Ranked variants of a minibinder against aminoglycoside 2'-N-acetyltransferase

The target was aminoglycoside 2'-N-acetyltransferase from Mycolicibacterium smegmatis. Its site comprised an exposed strand edge, an adjacent helix and nearby loops.

Target sequence: MLTQHVSEARTRGAIHTARLIHTSDLDQETRDGARRMVIEAFRDPSGDSDFTDDFTDDDWDHALGGMHALISHHGALIAHGAVVQRRLMYRGPDGRGHALRCGYVEAVAVREDRRGDGLGTAVLDALEQVIRGAYQIGALSASDIARPMYIARGWLSWEGPTSVLTPTEGIVRTPEDDRSLFVLPVDLPDGLELDTAREITCDWRSGDPW

Starting binder, 64 residues: GEKIDAVYYVTLKDKNGKPVYVIVSEELDSEDDIPATIYVTFEDGGVEVTVEVPVADLELRILR

All structures and changes in binding came from computation, not measurement. The binder's second strand paired with the target's edge, binder Y21, I23 and S25 making backbone hydrogen bonds to target L20, A18 and H16. The binder's first strand faced the helix carrying target D125, Q129 and R132.

Trial 1 was S25R. Besides pairing with target H16, the serine touched target A122 and hydrogen-bonded to D125. The binder bearing S25R was predicted to far outperform the start and became the running best. Arginine kept the backbone bond, met target T121 and formed a salt bridge with D125, which may have outweighed the nearby positive charge of target R153 in this background.

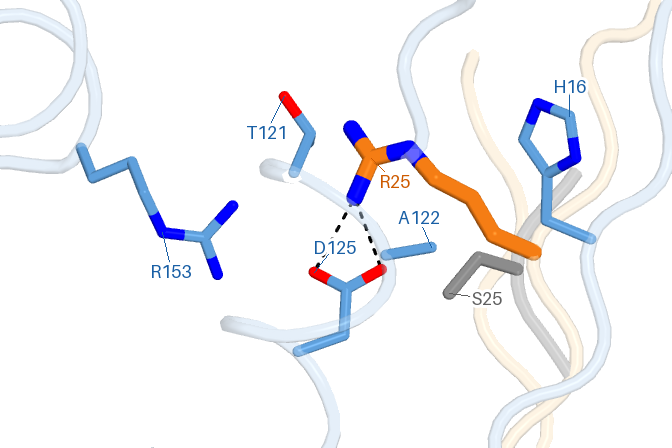
S25R near target H16, T121, D125 and R153, with the old side chain gray, the new one orange and target residues blue. Dashes in these pictures mark polar contacts in a single prediction; some don't hold up in repeat predictions, and the text doesn't count them.

Trial 2 was E27D. The glutamate lay against target G13 and made backbone bonds to G13 and A14. The variant was a comparable predicted hit to the running best and was not kept. Aspartate retained both bonds, which probably depended little on side-chain length.

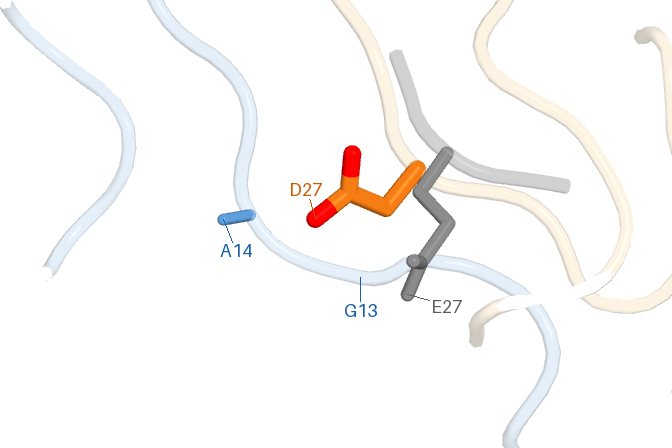
E27D beside target G13 and A14.

Trial 3 was Y9I/V22L. The tyrosine rested on target Q129 and hydrogen-bonded to R132, while the valine only grazed target T17 and A18. Introducing the pair raised predicted binding, and both were carried forward. Isoleucine kept only the Q129 contact, and leucine reached target T17 and R19. The longer leucine plausibly covered the target strand better, although neither mutation was isolated.

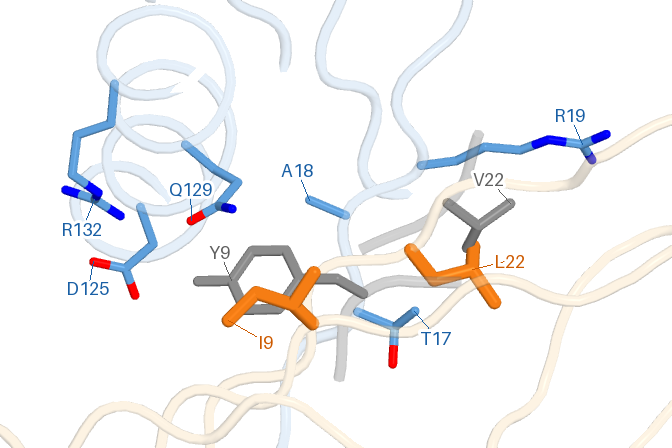
Y9I/V22L with target T17, R19, Q129 and R132.

Trial 4 was L28V/R61D. The leucine had no steady contact, and the arginine lay against the like-charged target R132. The modelled grip loosened, and the pair was dropped. Aspartate hydrogen-bonded to target Q129, the R132 contact disappeared and the binder shifted. Lost packing may have cost more than charge relief gained, but L28V could also have contributed.

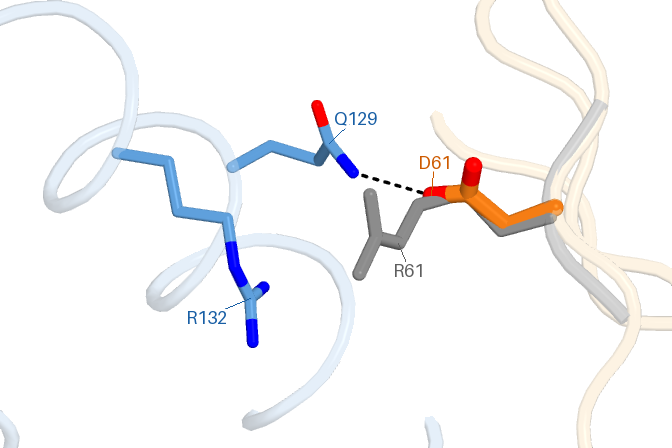
R61D with target Q129 and R132.

Trial 5 was V7M/E48Y/R61E. The valine touched target D125, the arginine touched target R132, and the glutamate had no consistent partner. Predicted affinity went far down, and the running best stood. The variant could not be placed reliably on the target, so contacts offered no explanation.

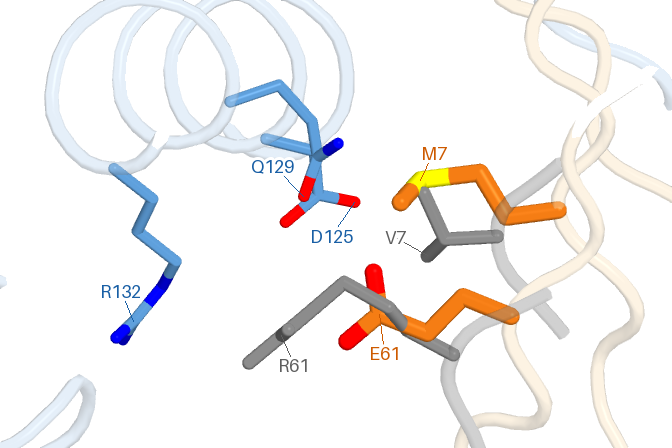
V7M/R61E with target D125, Q129 and R132.

Trial 6 was I4V/R25S/E26Q. The isoleucine had no steady contact, the arginine bridged to target D125 and touched T121 and A122, and the glutamate rested on target I15. This binder slightly outperformed the running best in prediction and replaced it. Valine made no steady contact either, serine regained its D125 hydrogen bond, and glutamine stayed on I15. The salt bridge thus seemed dispensable here, though the contacts did not explain the gain.

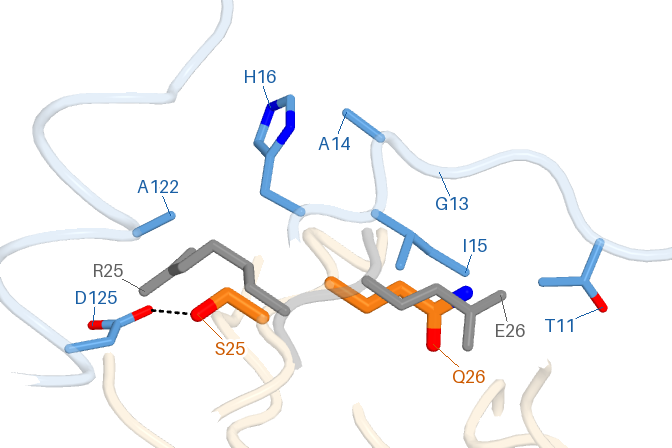
R25S/E26Q with target I15, H16, A122 and D125.

Trial 7 was S25K/E48Y. The serine hydrogen-bonded to target D125, and the glutamate brushed target H74. The result was a far weaker predicted hit and was set aside. Lysine touched target T121 and A122 without bonding to D125, while tyrosine bonded to the backbone of target G75. Losing the D125 bond was a plausible cost, inseparable from any effect of the tyrosine.

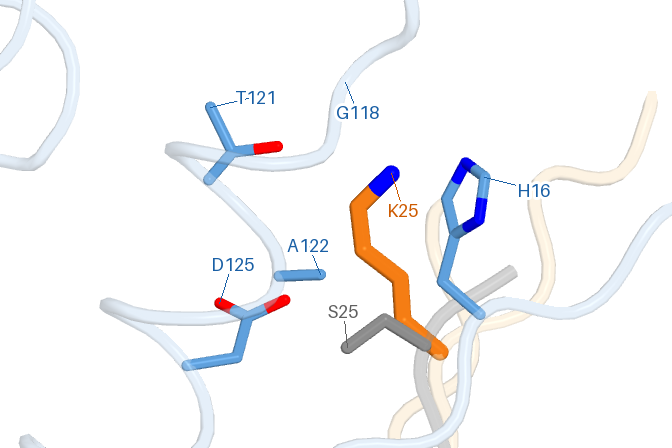
S25K with target H16, T121, A122 and D125.

Trial 8 was V24L/L28S/T41Q. The valine sat against target I15 and T17, the leucine had no regular partner, and the threonine skimmed target T17. Introducing these greatly lowered predicted binding, and none was kept. No dependable bound arrangement emerged, leaving the cause open.

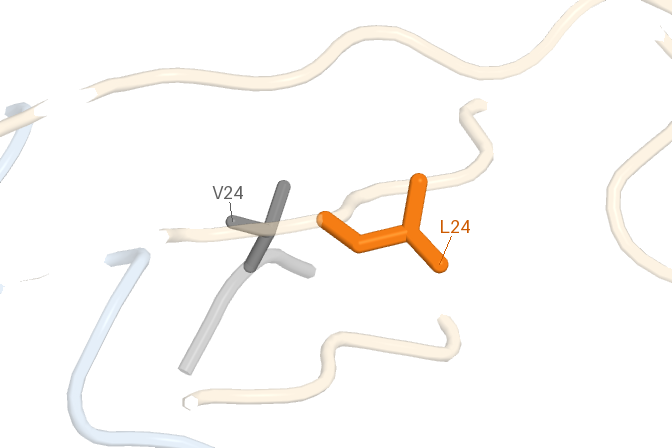
V24L with the old binder laid onto the new pose and no target residue close enough to draw.

Trial 9 was E27D/Y39D. The glutamate paired with the backbone of target A14, and the tyrosine had no steady contact. The modelled grip tightened slightly, and both were carried forward. Binder D27 touched target R10 and paired with G13, while binder D39 grazed target I15. E27D alone had been neutral earlier, so Y39D or the changed background may have mattered.

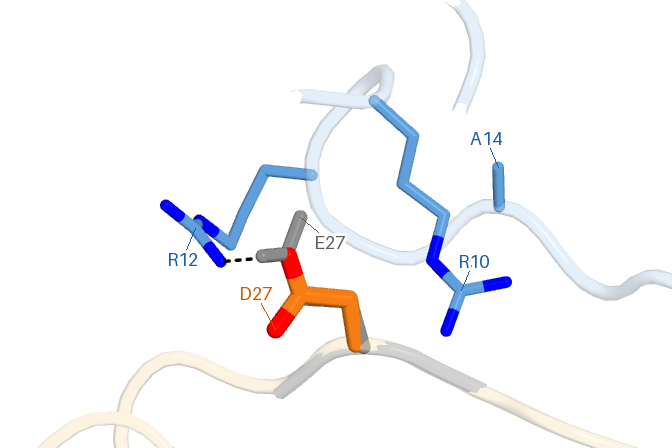
E27D with target R10, R12 and A14.

Trial 10 was D5R/I23V. The aspartate formed a salt bridge with target R10 near the like-charged D125, and the isoleucine contacted target L20, A126 and Q129. Predicted affinity stayed flat, and neither was kept. Arginine bridged to D125 instead but approached target R153, and valine lost Q129. Gains and losses may have cancelled.

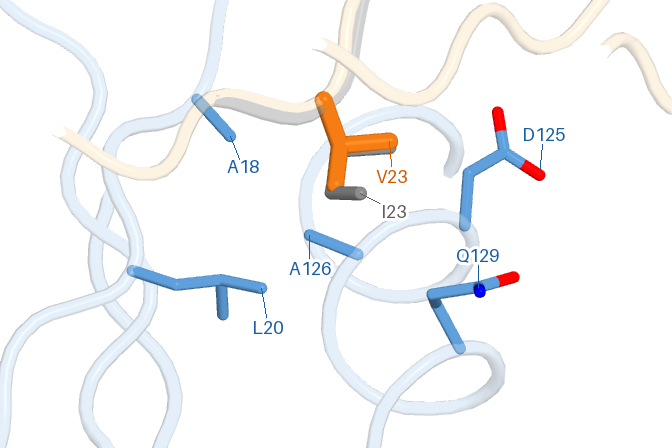
I23V with target A18, L20, A126 and Q129.

Trial 11 was I23T/S25T/D27E. The isoleucine nestled among target L20, A126 and Q129, the serine bonded to target D125, and the aspartate touched target R10. This binder was predicted to fall far short of the running best and was dropped. Binder T25 kept the D125 bond and E27 bridged to R10, but binder T23 lost L20 and Q129. A small polar residue in that largely nonpolar spot was the likeliest cause, though not isolated.

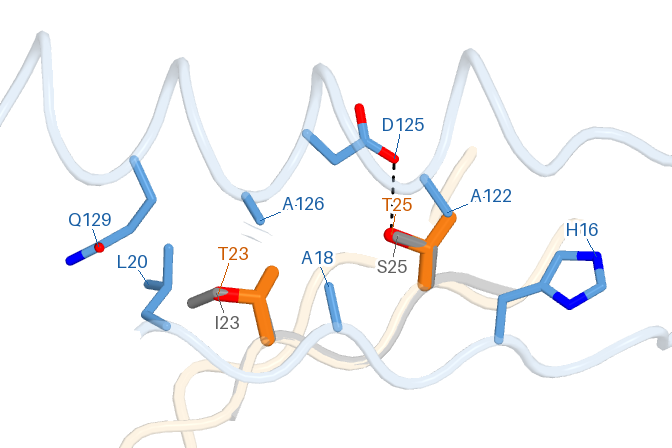
I23T/S25T with target L20, A122, D125, A126 and Q129.

Trial 12 was I9N/D27E. The isoleucine leaned on target Q129, and the aspartate met target R10 and G13. The variant was a weaker predicted hit and was not retained. Asparagine still touched Q129, while glutamate left R10 and paired with target G13 and A14. Given the earlier neutral exchange at binder position 27, asparagine, a poorer strand former than isoleucine, seemed the likelier cost.

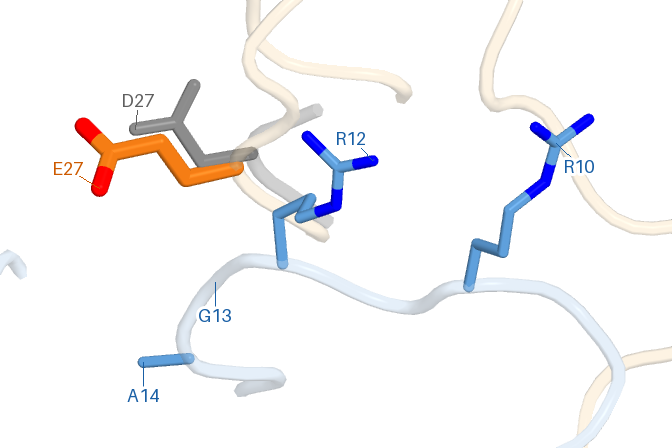
D27E with target R10, R12, G13 and A14.

Trial 13 was D5N. The aspartate bridged to target R10 and lay near target D125. Introducing asparagine slightly lowered predicted binding, so aspartate stayed. The neutral amide hardly reached either residue, suggesting that the salt bridge had been worth a little more than the repulsion cost.

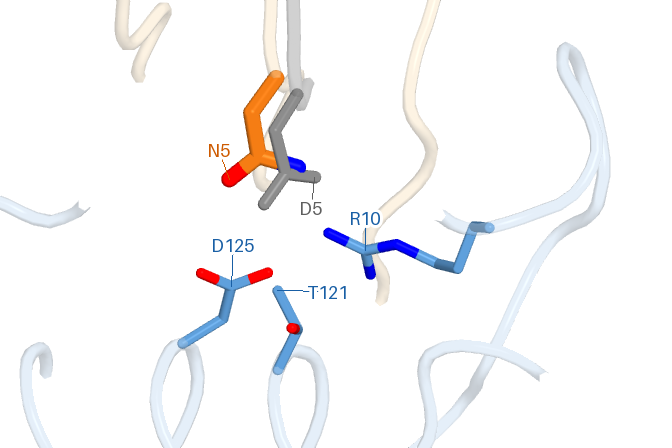
D5N with target R10, T121 and D125.

Trial 14 was I9N/V40Q. The isoleucine contacted target Q129, and the valine just reached target T17. The modelled grip loosened greatly, and both were discarded. Asparagine kept Q129 and glutamine hydrogen-bonded to T17, but binder V24 lost T17, and binder V20 and E43 lost target R19. Two polar replacements may have unsettled the binder's sheet.

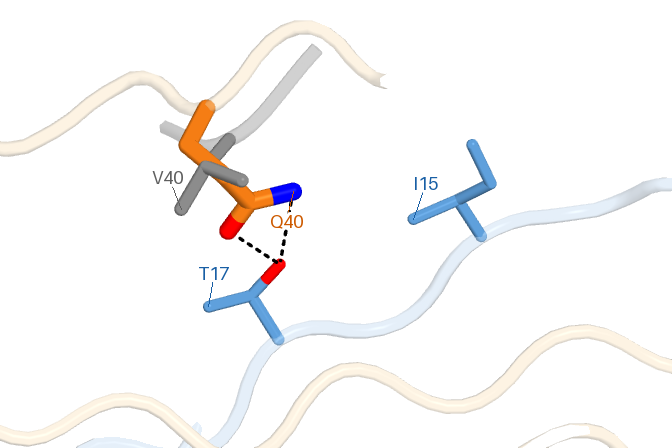
V40Q with target I15 and T17.

Trial 15 was Q26E. The glutamine lay against target I15. Predicted affinity was essentially flat, and the running best stood. The similarly shaped glutamate kept that contact, so charge appeared to matter little there.

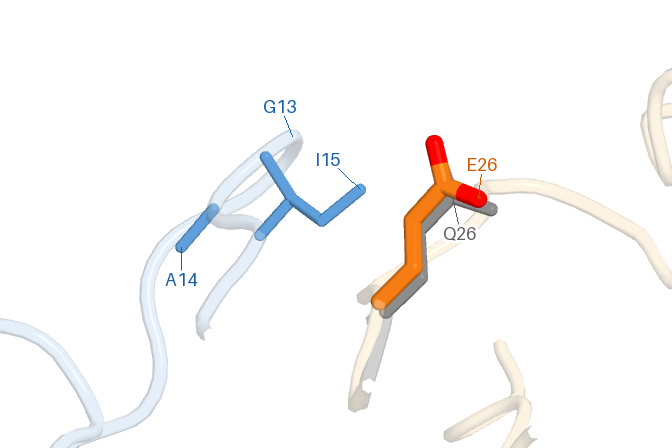
Q26E with target G13, A14 and I15.

Trial 16 was I23F/Q26Y. The isoleucine touched target L20, A126 and Q129, and the glutamine touched target I15. The binder bearing both underperformed the running best by a large predicted margin and was dropped. Phenylalanine kept the same partners, but tyrosine moved to target G13 and A14. The binder shifted, separating its V7 from target D125 and its V24 from target T17. Either ring may have been too bulky for the original fit.

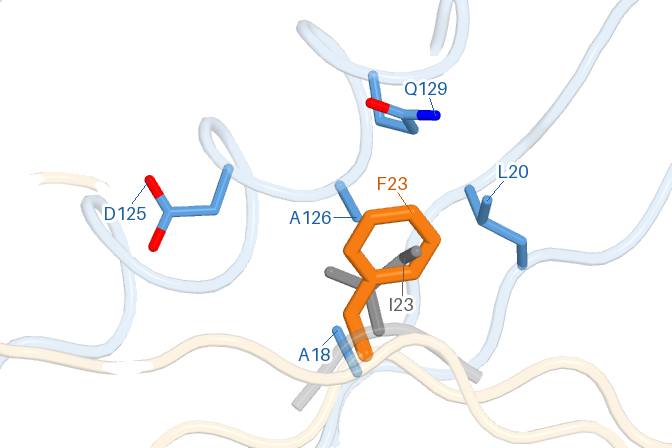
I23F with target A18, L20, A126 and Q129.

The overall best was the trial 9 design, carrying I4V/Y9I/V22L/E26Q/E27D/Y39D. It was predicted to bind far better than the start, with a confidently modelled interface.

Final binder: GEKVDAVYIVTLKDKNGKPVYLIVSQDLDSEDDIPATIDVTFEDGGVEVTVEVPVADLELRILR

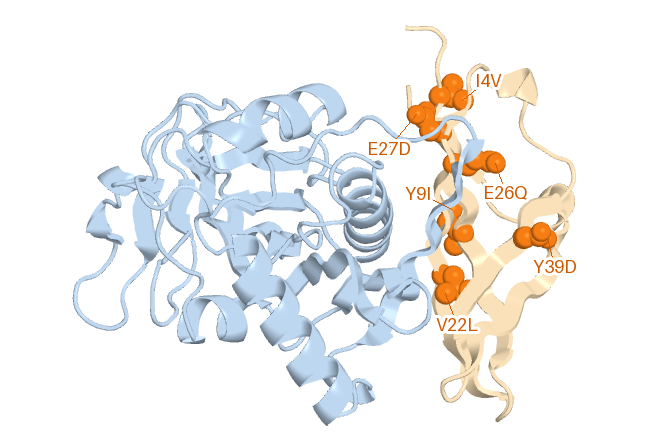
The final complex, with the target pale blue, the binder pale orange and side chains that differ from the start as orange spheres.

The predictions favored a binder strand paired with the target's edge through the backbones of binder positions 21, 23, 25 and 27. Around it they favored aliphatic side chains: isoleucine at 23 against target L20, A126 and Q129, isoleucine at 9 against target Q129, leucine at 22 across target T17 and R19, and the original valines at 7 and 24. Valine at 23 was tolerated alongside D5R. Binder position 25 did best with serine or arginine bonded to target D125, and position 5 slightly preferred aspartate, bridged to target R10, over asparagine. Position 26 accepted glutamine or glutamate, and 27 either acid. The predictions disfavored polar residues at binder 23 and 40, asparagine at 9, rings at 23, 26 and 48, lysine at 25 and acids at 61, although each of these was seen only in combination with other mutations.